# Editing a minibinder against DndE

The target is DNA sulfur modification protein DndE from a Poribacteria bacterium, possibly a single domain of it: MRLNRIQISEDSRNKLSILKGRTGLLPNVLSRIGLMLSLTEANEPVLDVDTTDGSEFNRFTLMGEWDSLIIALLEERGSVNGMIKDNDTLVKYFRAHLNRGVLLLYSRVKGIEDLVNLLP

The starting design is a 66-residue minibinder: SSRLSRARFAAIRKVEEEFAKLFRRLRRRRGFRGDDDDDDDDDDDEKLEAKLMAELVFEVRAKLRR

Here is the predicted structure of the unmutated complex.
């Protein structure tokens, strides 16, 4: 996997900071939850979002013990839907889901108790 | 079959009940009690994440199998 460093949009970084204040959870925890929430959405995220604002994470640190599972789910969905064709598109797909996931959390979570309501 | 669906819903409902208990506990520790017990706050956060992630993973896998 050539996806060792993950850049996140400035908008997502700001929203993660706000979400930390709302929930008390660390940004890497929120990022993992958001990414999975994005994977539950039927529509594909927008892949062409510019995310070179300098906010960068080590993928292993960001994903922790969930890394292999999250990558497998991303690859399965992205390959079936034609969104992933090589490592470059895998990187874009990962980043797109992460940024959308943060947006979804930001819009749906006003406090920690709202996390339970993310399930359908 | 409806039996598999009912068992799945029951398991999800149990997870939601545990999340609700954890959320109340976390909210009390941050809200109004001066009683900071020696319990590990990181442990509660890890339990919350694990339960939520497991449910979201289940939903993602169910959608991929359709």
């Amino acid at each position: 996997m050539r996806l060792n460093r993950i850049q996140i949009s400035e908008d997502s970084r700001n929203k993660l900071s706000i979400l930390k204040g709302r929930t008390g959870l660390l940004p890497n925890v929120l990022s993992r939850i958001g990414l999975m929430l994005s994977l539950t959405e039927a529509n594909e995220p927008v892949l062409d979002v510019d995310t070179t604002d300098g906010s960068e994470f080590n993928r292993f640190t960001l994903m922790g013990e969930w890394d292999s599972l999250i990558i497998a789910l991303l690859e399965e969905r992205g390959s079936v839907n034609g969104m992933i064709k090589d490592n470059d598109t895998l990187v874009k797909y990962f980043r797109a889901h992460l940024n959308r996931g943060v947006l979804l959390l930001y819009s749906r979570v006003k406090g920690i108790e709202d996390l339970v309501n993310l399930l359908p | 079959s409806s039996r598999l669906s009912r068992a799945r819903f029951a398991a999800i409902r149990k997870v939601e009940e545990e999340f609700a208990k954890l959320f109340r506990r976390l909210r009390r520790r941050r809200g109004f009690r001066g009683d900071d017990d020696d319990d590990d706050d990181d442990d509660d956060d890890e339990k919350l994440e694990a339960k939520l992630m497991a449910e979201l993973v289940f939903e993602v896998r169910a959608k991929l199998r359709r």

The site is a largely helical, hydrophobic surface with charged edges. The binder's helix 2 runs from target Leu25, across Ile33 and Met36, to Glu76 and Arg77, while its helix 1 starts against the target's Ile112 to Val116 stretch.

All structures and binding outcomes here are in silico predictions from a model's assessment of the interface, and none is measured. A script chooses the edits, and each mutant is built from and compared with the incumbent, the best design so far.

## The middle of helix 2

The edit p.Leu56Lys replaces a leucine that rests against target Met36. In the model, it appears to compromise binding, so the starting design stays. The mutant cannot be placed on the target with confidence, leaving no new contacts to interpret. A likely reason is that lysine brings a charge into a hydrophobic patch, where shedding its surrounding water is costly.

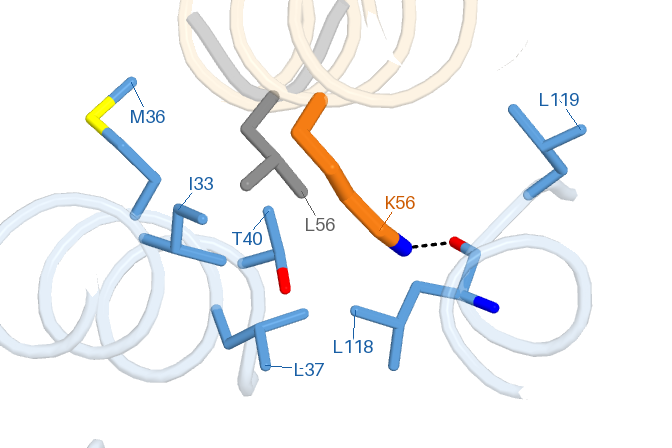
The edit p.Leu56Lys, with the old side chain gray, the new one orange, and target Ile33, Met36, Leu37, Thr40, Leu118 and Leu119 blue. These views use one predicted model apiece and draw its polar contacts as dashes; a bond that most other predictions lack is treated as absent in the text.

## Helix 1 around position 12

The edit p.Ile12Arg changes an isoleucine that has no consistent contact with the target. Applied to this binder, it is predicted to be strongly beneficial for binding, and the mutant becomes the incumbent.

Arg12 lies against target Glu76, and the binder shifts. Its Arg8, Ala11 and Val15 pick up target Val80, Glu76 and Ala72, respectively, while its Phe19 leaves target Val116 and its Phe23 leaves target Glu113 and Leu115. A long, positive side chain near an acidic one plausibly helps draw helix 1 onto this surface, although no salt bridge is seen in this mutant.

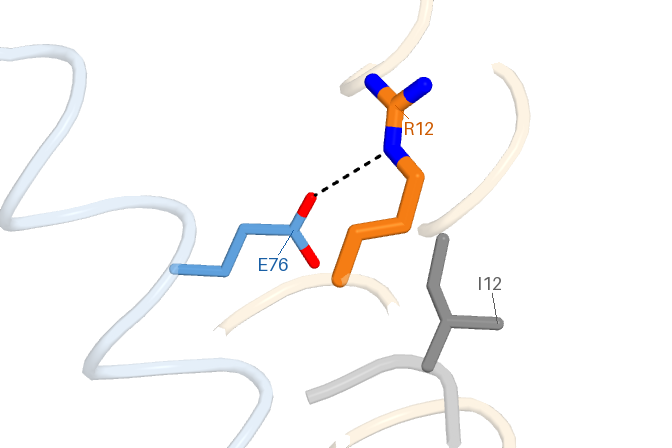
The edit p.Ile12Arg beside target Glu76, with the old binder overlaid on the new pose.

One mutant combines p.Arg12Gly and p.Val15Thr. In the incumbent, Arg12 meets target Glu76, and Val15 sits on target Ala72 and Leu73. Consider the pair together, which tends to worsen predicted binding greatly and is dropped. Gly12 only grazes Glu76, while Thr15 keeps Leu73, loses Ala72 and hydrogen-bonds to Glu76. Glycine removes the side chain and may loosen the helix, and threonine makes a nonpolar contact more polar. Either could account for the loss.

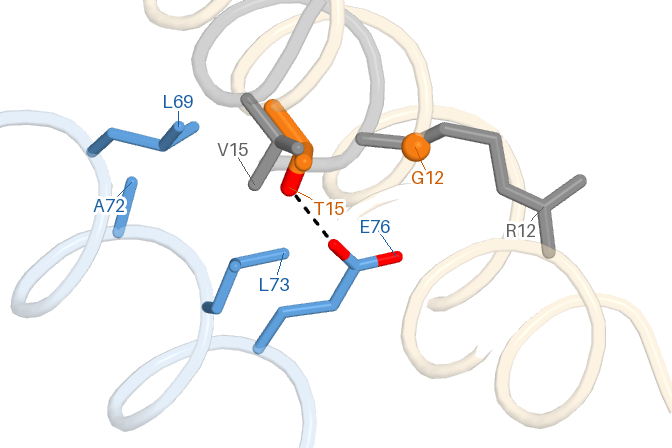
The edits p.Arg12Gly and p.Val15Thr, with target Leu69, Ala72, Leu73 and Glu76.

## The helix ends beside the connecting loop

The edit p.Asp45Met replaces an aspartate early in helix 2 that touches target Leu25. Relative to the incumbent, the modelled mutant probably binds worse, and it is not kept. Met45 reaches target Gly24, Leu25 and Ile112, but the pose changes. Binder Arg12 now meets target Leu119 and Pro120, and binder Arg8, Ala11 and Val15 lose their recently gained contacts. The local gain seems to come at the expense of helix 1's placement.

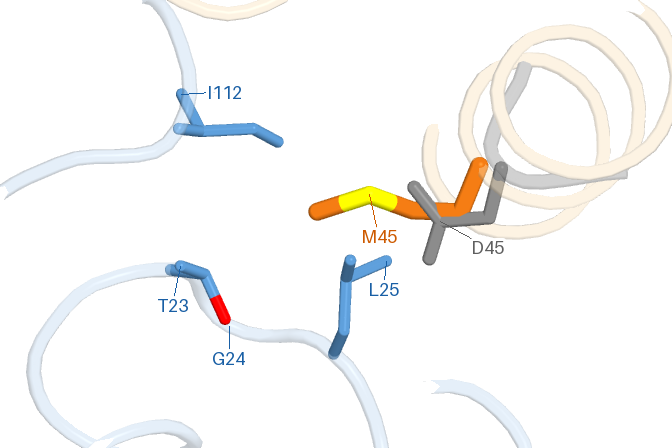
The edit p.Asp45Met, with target Thr23, Gly24, Leu25 and Ile112.

Across the loop, p.Leu26Thr changes a leucine that now leans on target Trp66. Looking at this edit, the predicted binding verdict is unfavorable, so leucine stays. Thr26 holds no lasting contact, although binder Lys14 and Val15 gain target Ala72 and Leu69, respectively. Threonine is probably too short and polar to cover the tryptophan ring as leucine does.

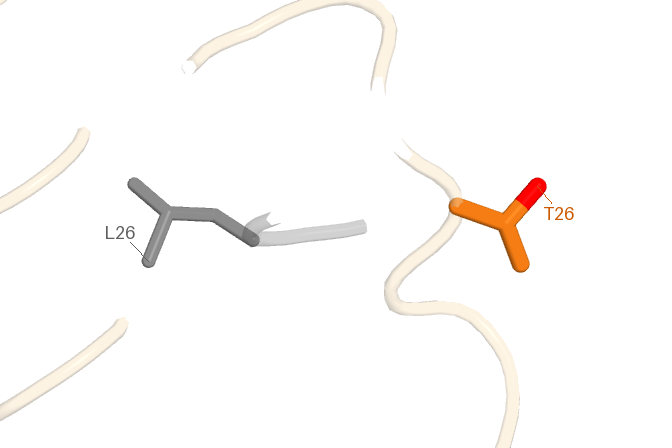
The edit p.Leu26Thr, with the old binder overlaid on the new pose and no target residue near enough to draw.

## Charged side chains along the rim

The edit p.Arg12Lys swaps the arginine against target Glu76 for another positive residue. By the calculation, it appears to weaken binding, and arginine is retained. Lys12 hardly reaches Glu76, and the salt bridge from binder Arg25 to target Glu65 disappears. Charge alone therefore seems insufficient. Arginine's reach and broad guanidinium group may supply a contact that isoleucine, glycine and lysine cannot.

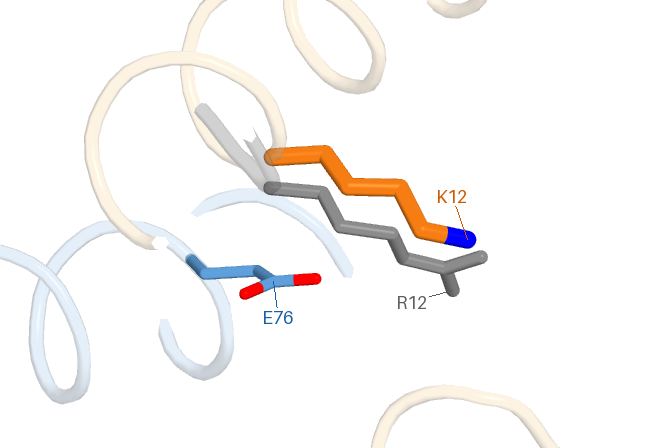
The edit p.Arg12Lys beside target Glu76.

On helix 2, p.Glu59Gln removes the charge from a residue touching target Thr40 and Leu119. In this binder, it is predicted to be neutral for binding, and the incumbent stands. Gln59 meets target Pro120 instead, while binder Leu52 and Glu55 take up Leu119. The contacts appear to be redistributed with little net effect.

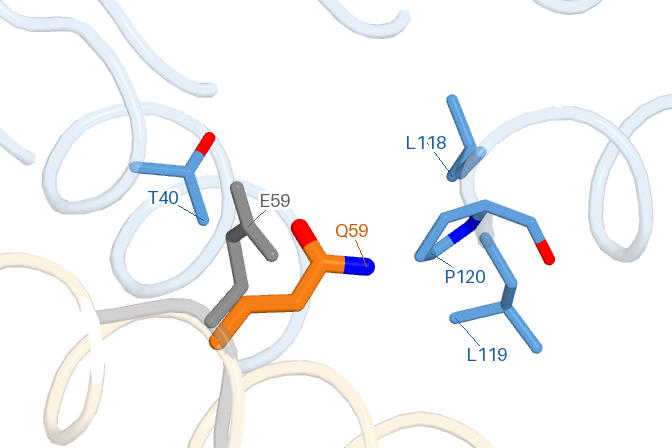
The edit p.Glu59Gln, with target Thr40, Leu118, Leu119 and Pro120.

The next mutant carries p.Arg8Gln and p.Lys14Pro. Arg8 rests on target Val80, whereas Lys14 only brushes target Ala72. Taken together, these edits tend to make computed binding much worse, and neither is kept. Gln8 scarcely touches Val80, Pro14 has no stable partner, and binder Arg25 loses its salt bridge to target Glu65. Proline is a natural suspect because it interrupts a helix's backbone hydrogen bonds, but its effect cannot be separated from the loss of Arg8.

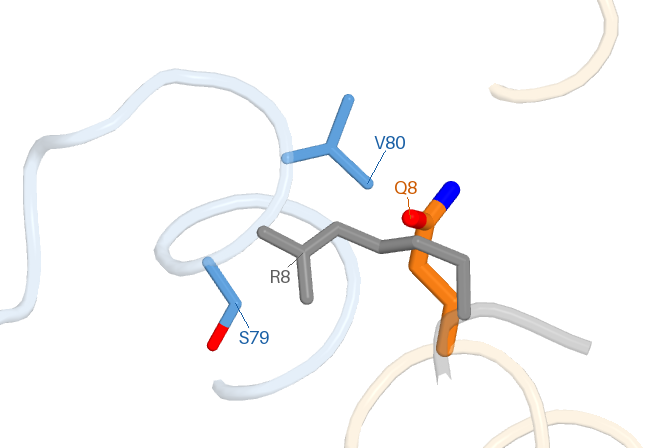
The edit p.Arg8Gln, with target Ser79 and Val80.

## Facing the target's Glu65 to Leu73 stretch

The edit p.Phe19Gln replaces an aromatic ring lying on target Leu69. Relative to the incumbent, the model says it probably binds better, and it is carried forward. Gln19 still contacts Leu69, while the salt bridge between binder Arg25 and target Glu65 is lost. These contacts do not explain the gain. Perhaps a slimmer, flexible side chain with a polar tip better suits a partly exposed position.

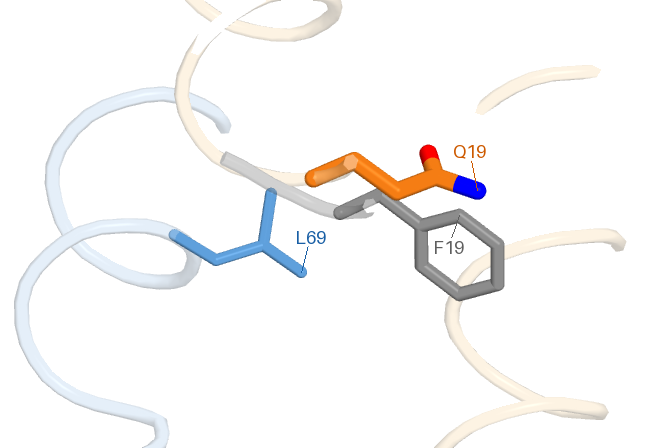
The edit p.Phe19Gln beside target Leu69.

The edit p.Arg25Lys changes an arginine that now only skims target Glu65. Here the predicted binding verdict is neutral, and arginine stays. Lys25 forms a salt bridge with Glu65, but exposed ion pairs often contribute little because water competes for both partners, which may be the case here.

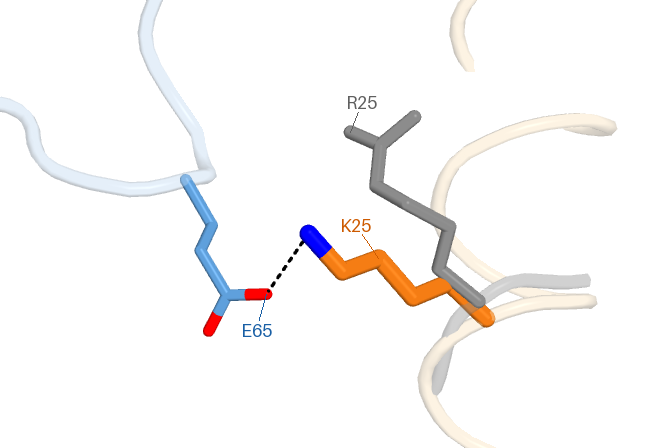
The edit p.Arg25Lys beside target Glu65.

The edit p.Arg61Tyr replaces a helix 2 arginine in marginal contact with target Leu73. Per the prediction, it appears to compromise binding severely, and it is discarded. Tyr61 finds no steady partner, and binder Leu22 loses target Leu69. Such small contact changes do not explain so large a drop. Arginine might support the helix or provide a useful charge near the target's acidic residues.

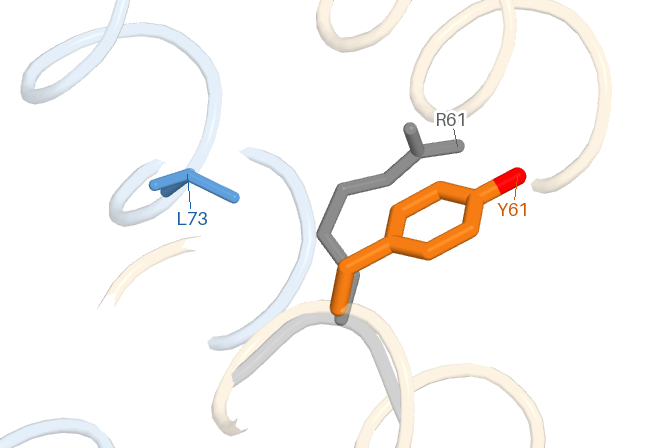
The edit p.Arg61Tyr beside target Leu73.

Another mutant pairs p.Gln19Ile with p.Val60Ile. Gln19 touches target Leu69, and Val60 nestles against target Met36, Leu39 and Thr40. Applied together, the edits are predicted to be highly detrimental to binding, so the incumbent remains. Ile19 has no persistent contact, while Ile60 keeps valine's partners and adds target Leu73. Binder Leu22 and Phe23 lose target Glu65 and Trp66, respectively. That suggests a disturbed fit along helix 1, though this mutant alone cannot show which edit is responsible.

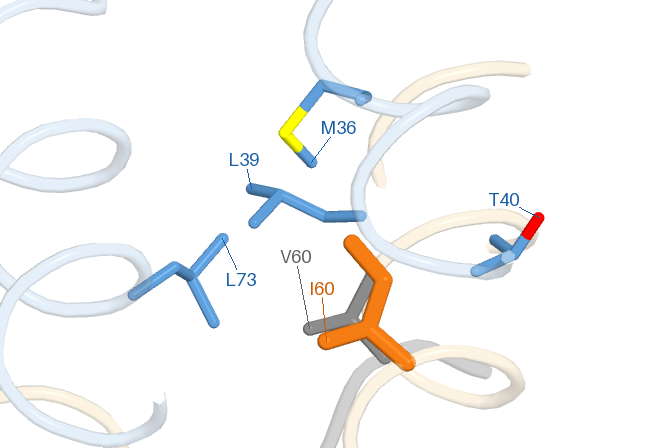
The edit p.Val60Ile, with target Met36, Leu39, Thr40 and Leu73.

The edit p.Arg29Lys alters a residue that forms a salt bridge with target Glu65. This swap tends to leave predicted binding alone and is not adopted. Lys29 makes the same bridge, so either positive side chain seems adequate here.

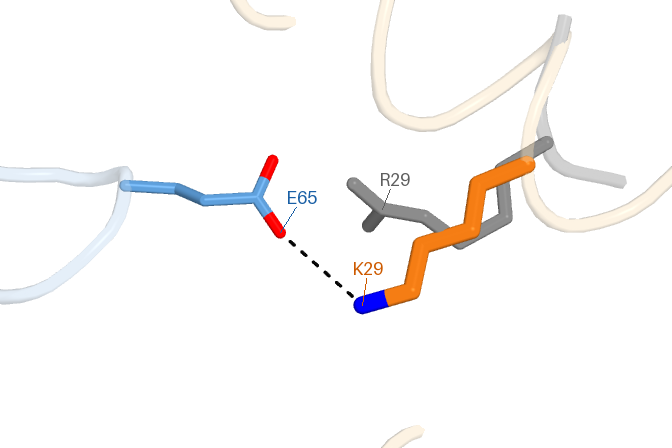
The edit p.Arg29Lys beside target Glu65.

## Around the target's Glu76 and Thr40

The edits p.Ala11Leu and p.Glu55Gly arrive together. Ala11 touches target Glu76, while Glu55 makes only glancing contact with target Leu119. Against the incumbent, the modelled double mutant probably binds better, and both edits are carried forward.

Leu11 spans target Glu75 and Glu76, and Gly55 remains at the fringe of Leu119. Binder Leu52 gains Leu119, binder Glu59 trades it for target Pro120, and binder Leu56 loses target Ile33. Leucine may cover the nonpolar stems of the glutamates, or removing Glu55 may let its neighbors settle differently. Neither edit is tested alone, so the credit belongs to the pair.

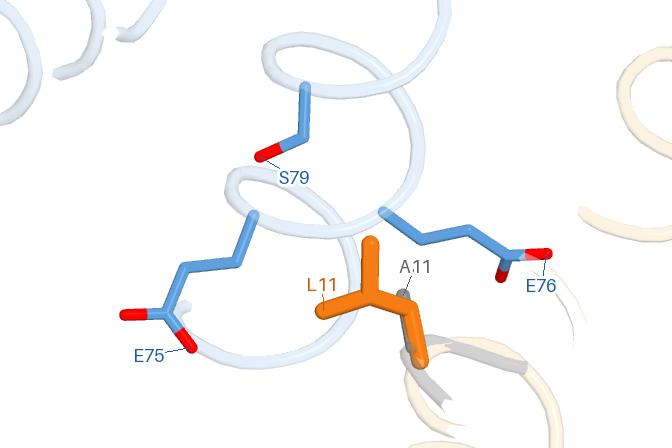
The edit p.Ala11Leu, with target Glu75, Glu76 and Ser79.

The edit p.Lys63Leu replaces a lysine that lies against target Thr40 and hydrogen-bonds to its backbone. Looking at this mutant, the computed binding verdict is neutral, and lysine stays. Leu63 contacts target Ala42 instead, binder Glu59 loses Thr40, and binder Arg12 gains a salt bridge to target Glu76. The hydrogen bond seems dispensable, or else the new contacts offset its loss.

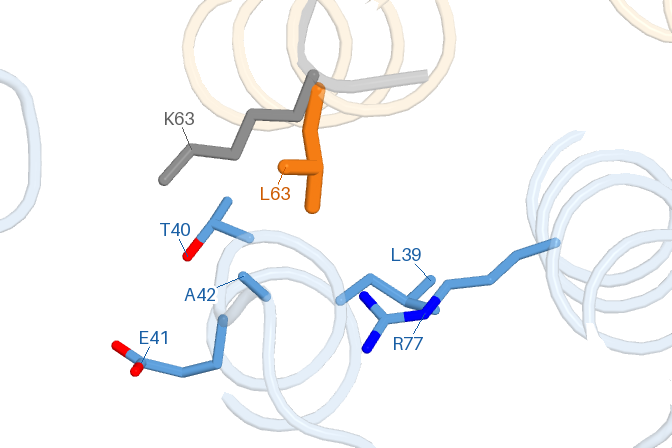
The edit p.Lys63Leu, with target Leu39, Thr40, Glu41, Ala42 and Arg77.

The edit p.Val15Ser changes a valine seated among target Ala72, Leu73 and Glu76. In the model, it appears to impair binding sharply, and valine is retained. Ser15 makes no sustained contact, the binder shifts, and its Arg8 and Leu11 come away from target Val80, Glu75 and Glu76. Val15 probably serves as a hydrophobic anchor for this end of helix 1. The earlier Thr15 mutant fits that reading, although it also lacks Arg12.

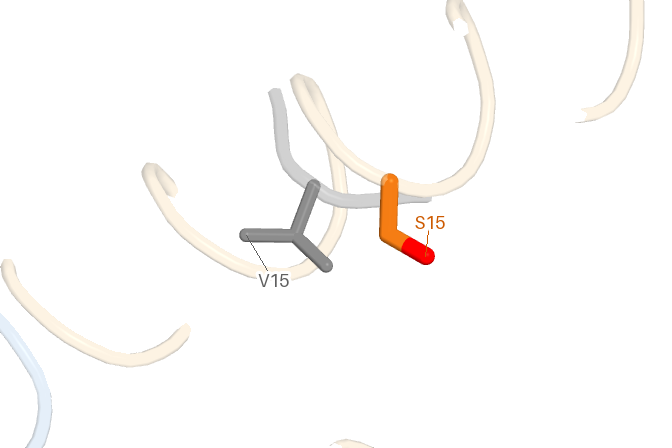
The edit p.Val15Ser, with the old binder overlaid on the new pose and no target residue close enough to show.

The edit p.Val60Ile now comes alone, replacing the valine against target Met36, Leu39 and Thr40. Applied to this binder, it is predicted to be neutral for binding, and it is not kept. Ile60 again adds target Leu73, so there seems to be room for the extra carbon but no reward. This points toward p.Gln19Ile, or its combination with Ile60, as the trouble in the earlier pair, though the incumbent has changed since then.

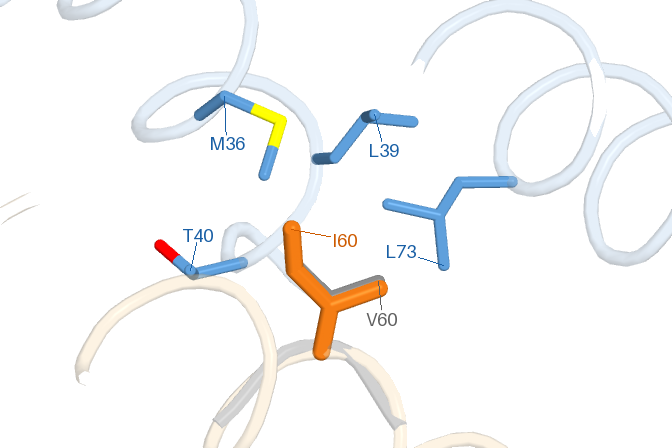
The edit p.Val60Ile among target Met36, Leu39, Thr40 and Leu73.

The edit p.Leu64Glu replaces a leucine lying across target Glu76 and Arg77. Relative to the incumbent, the prediction is that it probably binds worse, so leucine stays. Glu64 only grazes those residues. Leucine likely covers their nonpolar stems, whereas glutamate offers less hydrophobic surface and may be repelled by Glu76.

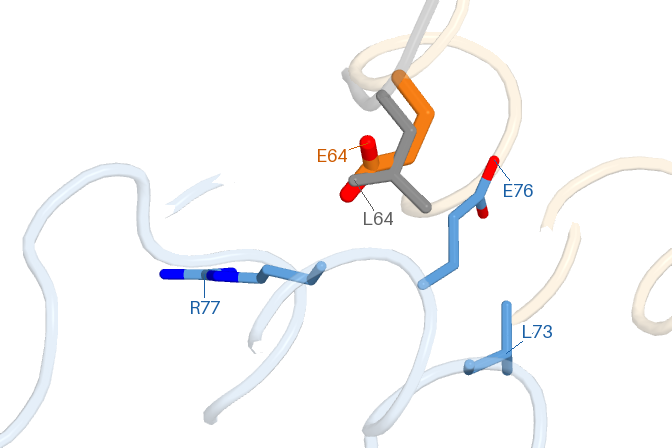
The edit p.Leu64Glu, with target Leu73, Glu76 and Arg77.

The edit p.Glu59Gln returns in a background where Glu59 touches target Thr40 and Pro120. Compared with the incumbent, the modelled mutant probably binds about the same, and glutamate remains. Gln59 keeps Pro120 and loses Thr40. The same outcome in two backgrounds suggests that this charge matters little.

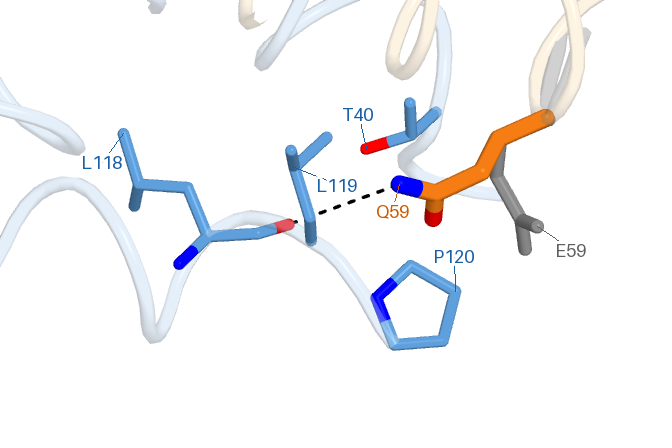
The edit p.Glu59Gln near target Thr40, Leu118, Leu119 and Pro120.

## The whole interface

The best design carries p.Ala11Leu, p.Ile12Arg, p.Phe19Gln and p.Glu55Gly. It is predicted to bind far better than the starting design, and its interface is modelled with confidence.

Its sequence is: SSRLSRARFALRRKVEEEQAKLFRRLRRRRGFRGDDDDDDDDDDDEKLEAKLMAGLVFEVRAKLRR

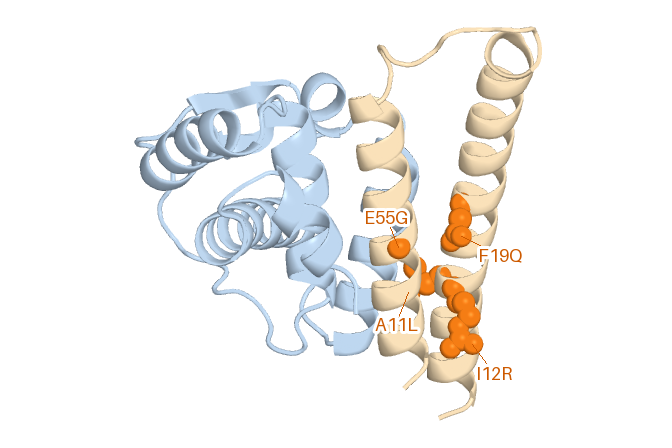
The final complex, with the target pale blue, the binder pale orange and side chains that differ from the start as orange spheres.

The predictions favor a hydrophobic face on helix 2. Binder Met53, Leu56, Val57 and Val60 surround target Met36, binder Leu48 and Leu52 cover target Ile112, Leu115 and Leu119, and binder Leu64 lies over target Glu76 and Arg77. Of these, only positions 56, 60 and 64 are tested: leucine is preferred to the charged replacements at 56 and 64, and 60 accepts valine or isoleucine.

On helix 1, they favor side chains that hold it along the target's Glu65 to Val80 stretch: nonpolar valine at 15, glutamine at 19, and leucine at 26 against target Trp66. Arginine at 12 gives the largest predicted gain, although it is not among the final design's steady contacts and may act partly by steering the pose. Leucine at 11 with glycine at 55 is favored as a pair. The rim is more tolerant, accepting lysine at 25 or 29, glutamine at 59 and leucine at 63.

The predictions argue against small polar residues at binder positions 15 and 26, lysine at 12 or 56, glutamate at 64, methionine at 45 and tyrosine in place of Arg61. Glycine at 12, glutamine at 8, proline at 14 and isoleucine at 19 are also suspect, but appear only in double mutants. An added contact does not reliably improve predicted binding, and the favored designs keep both helices seated on the target.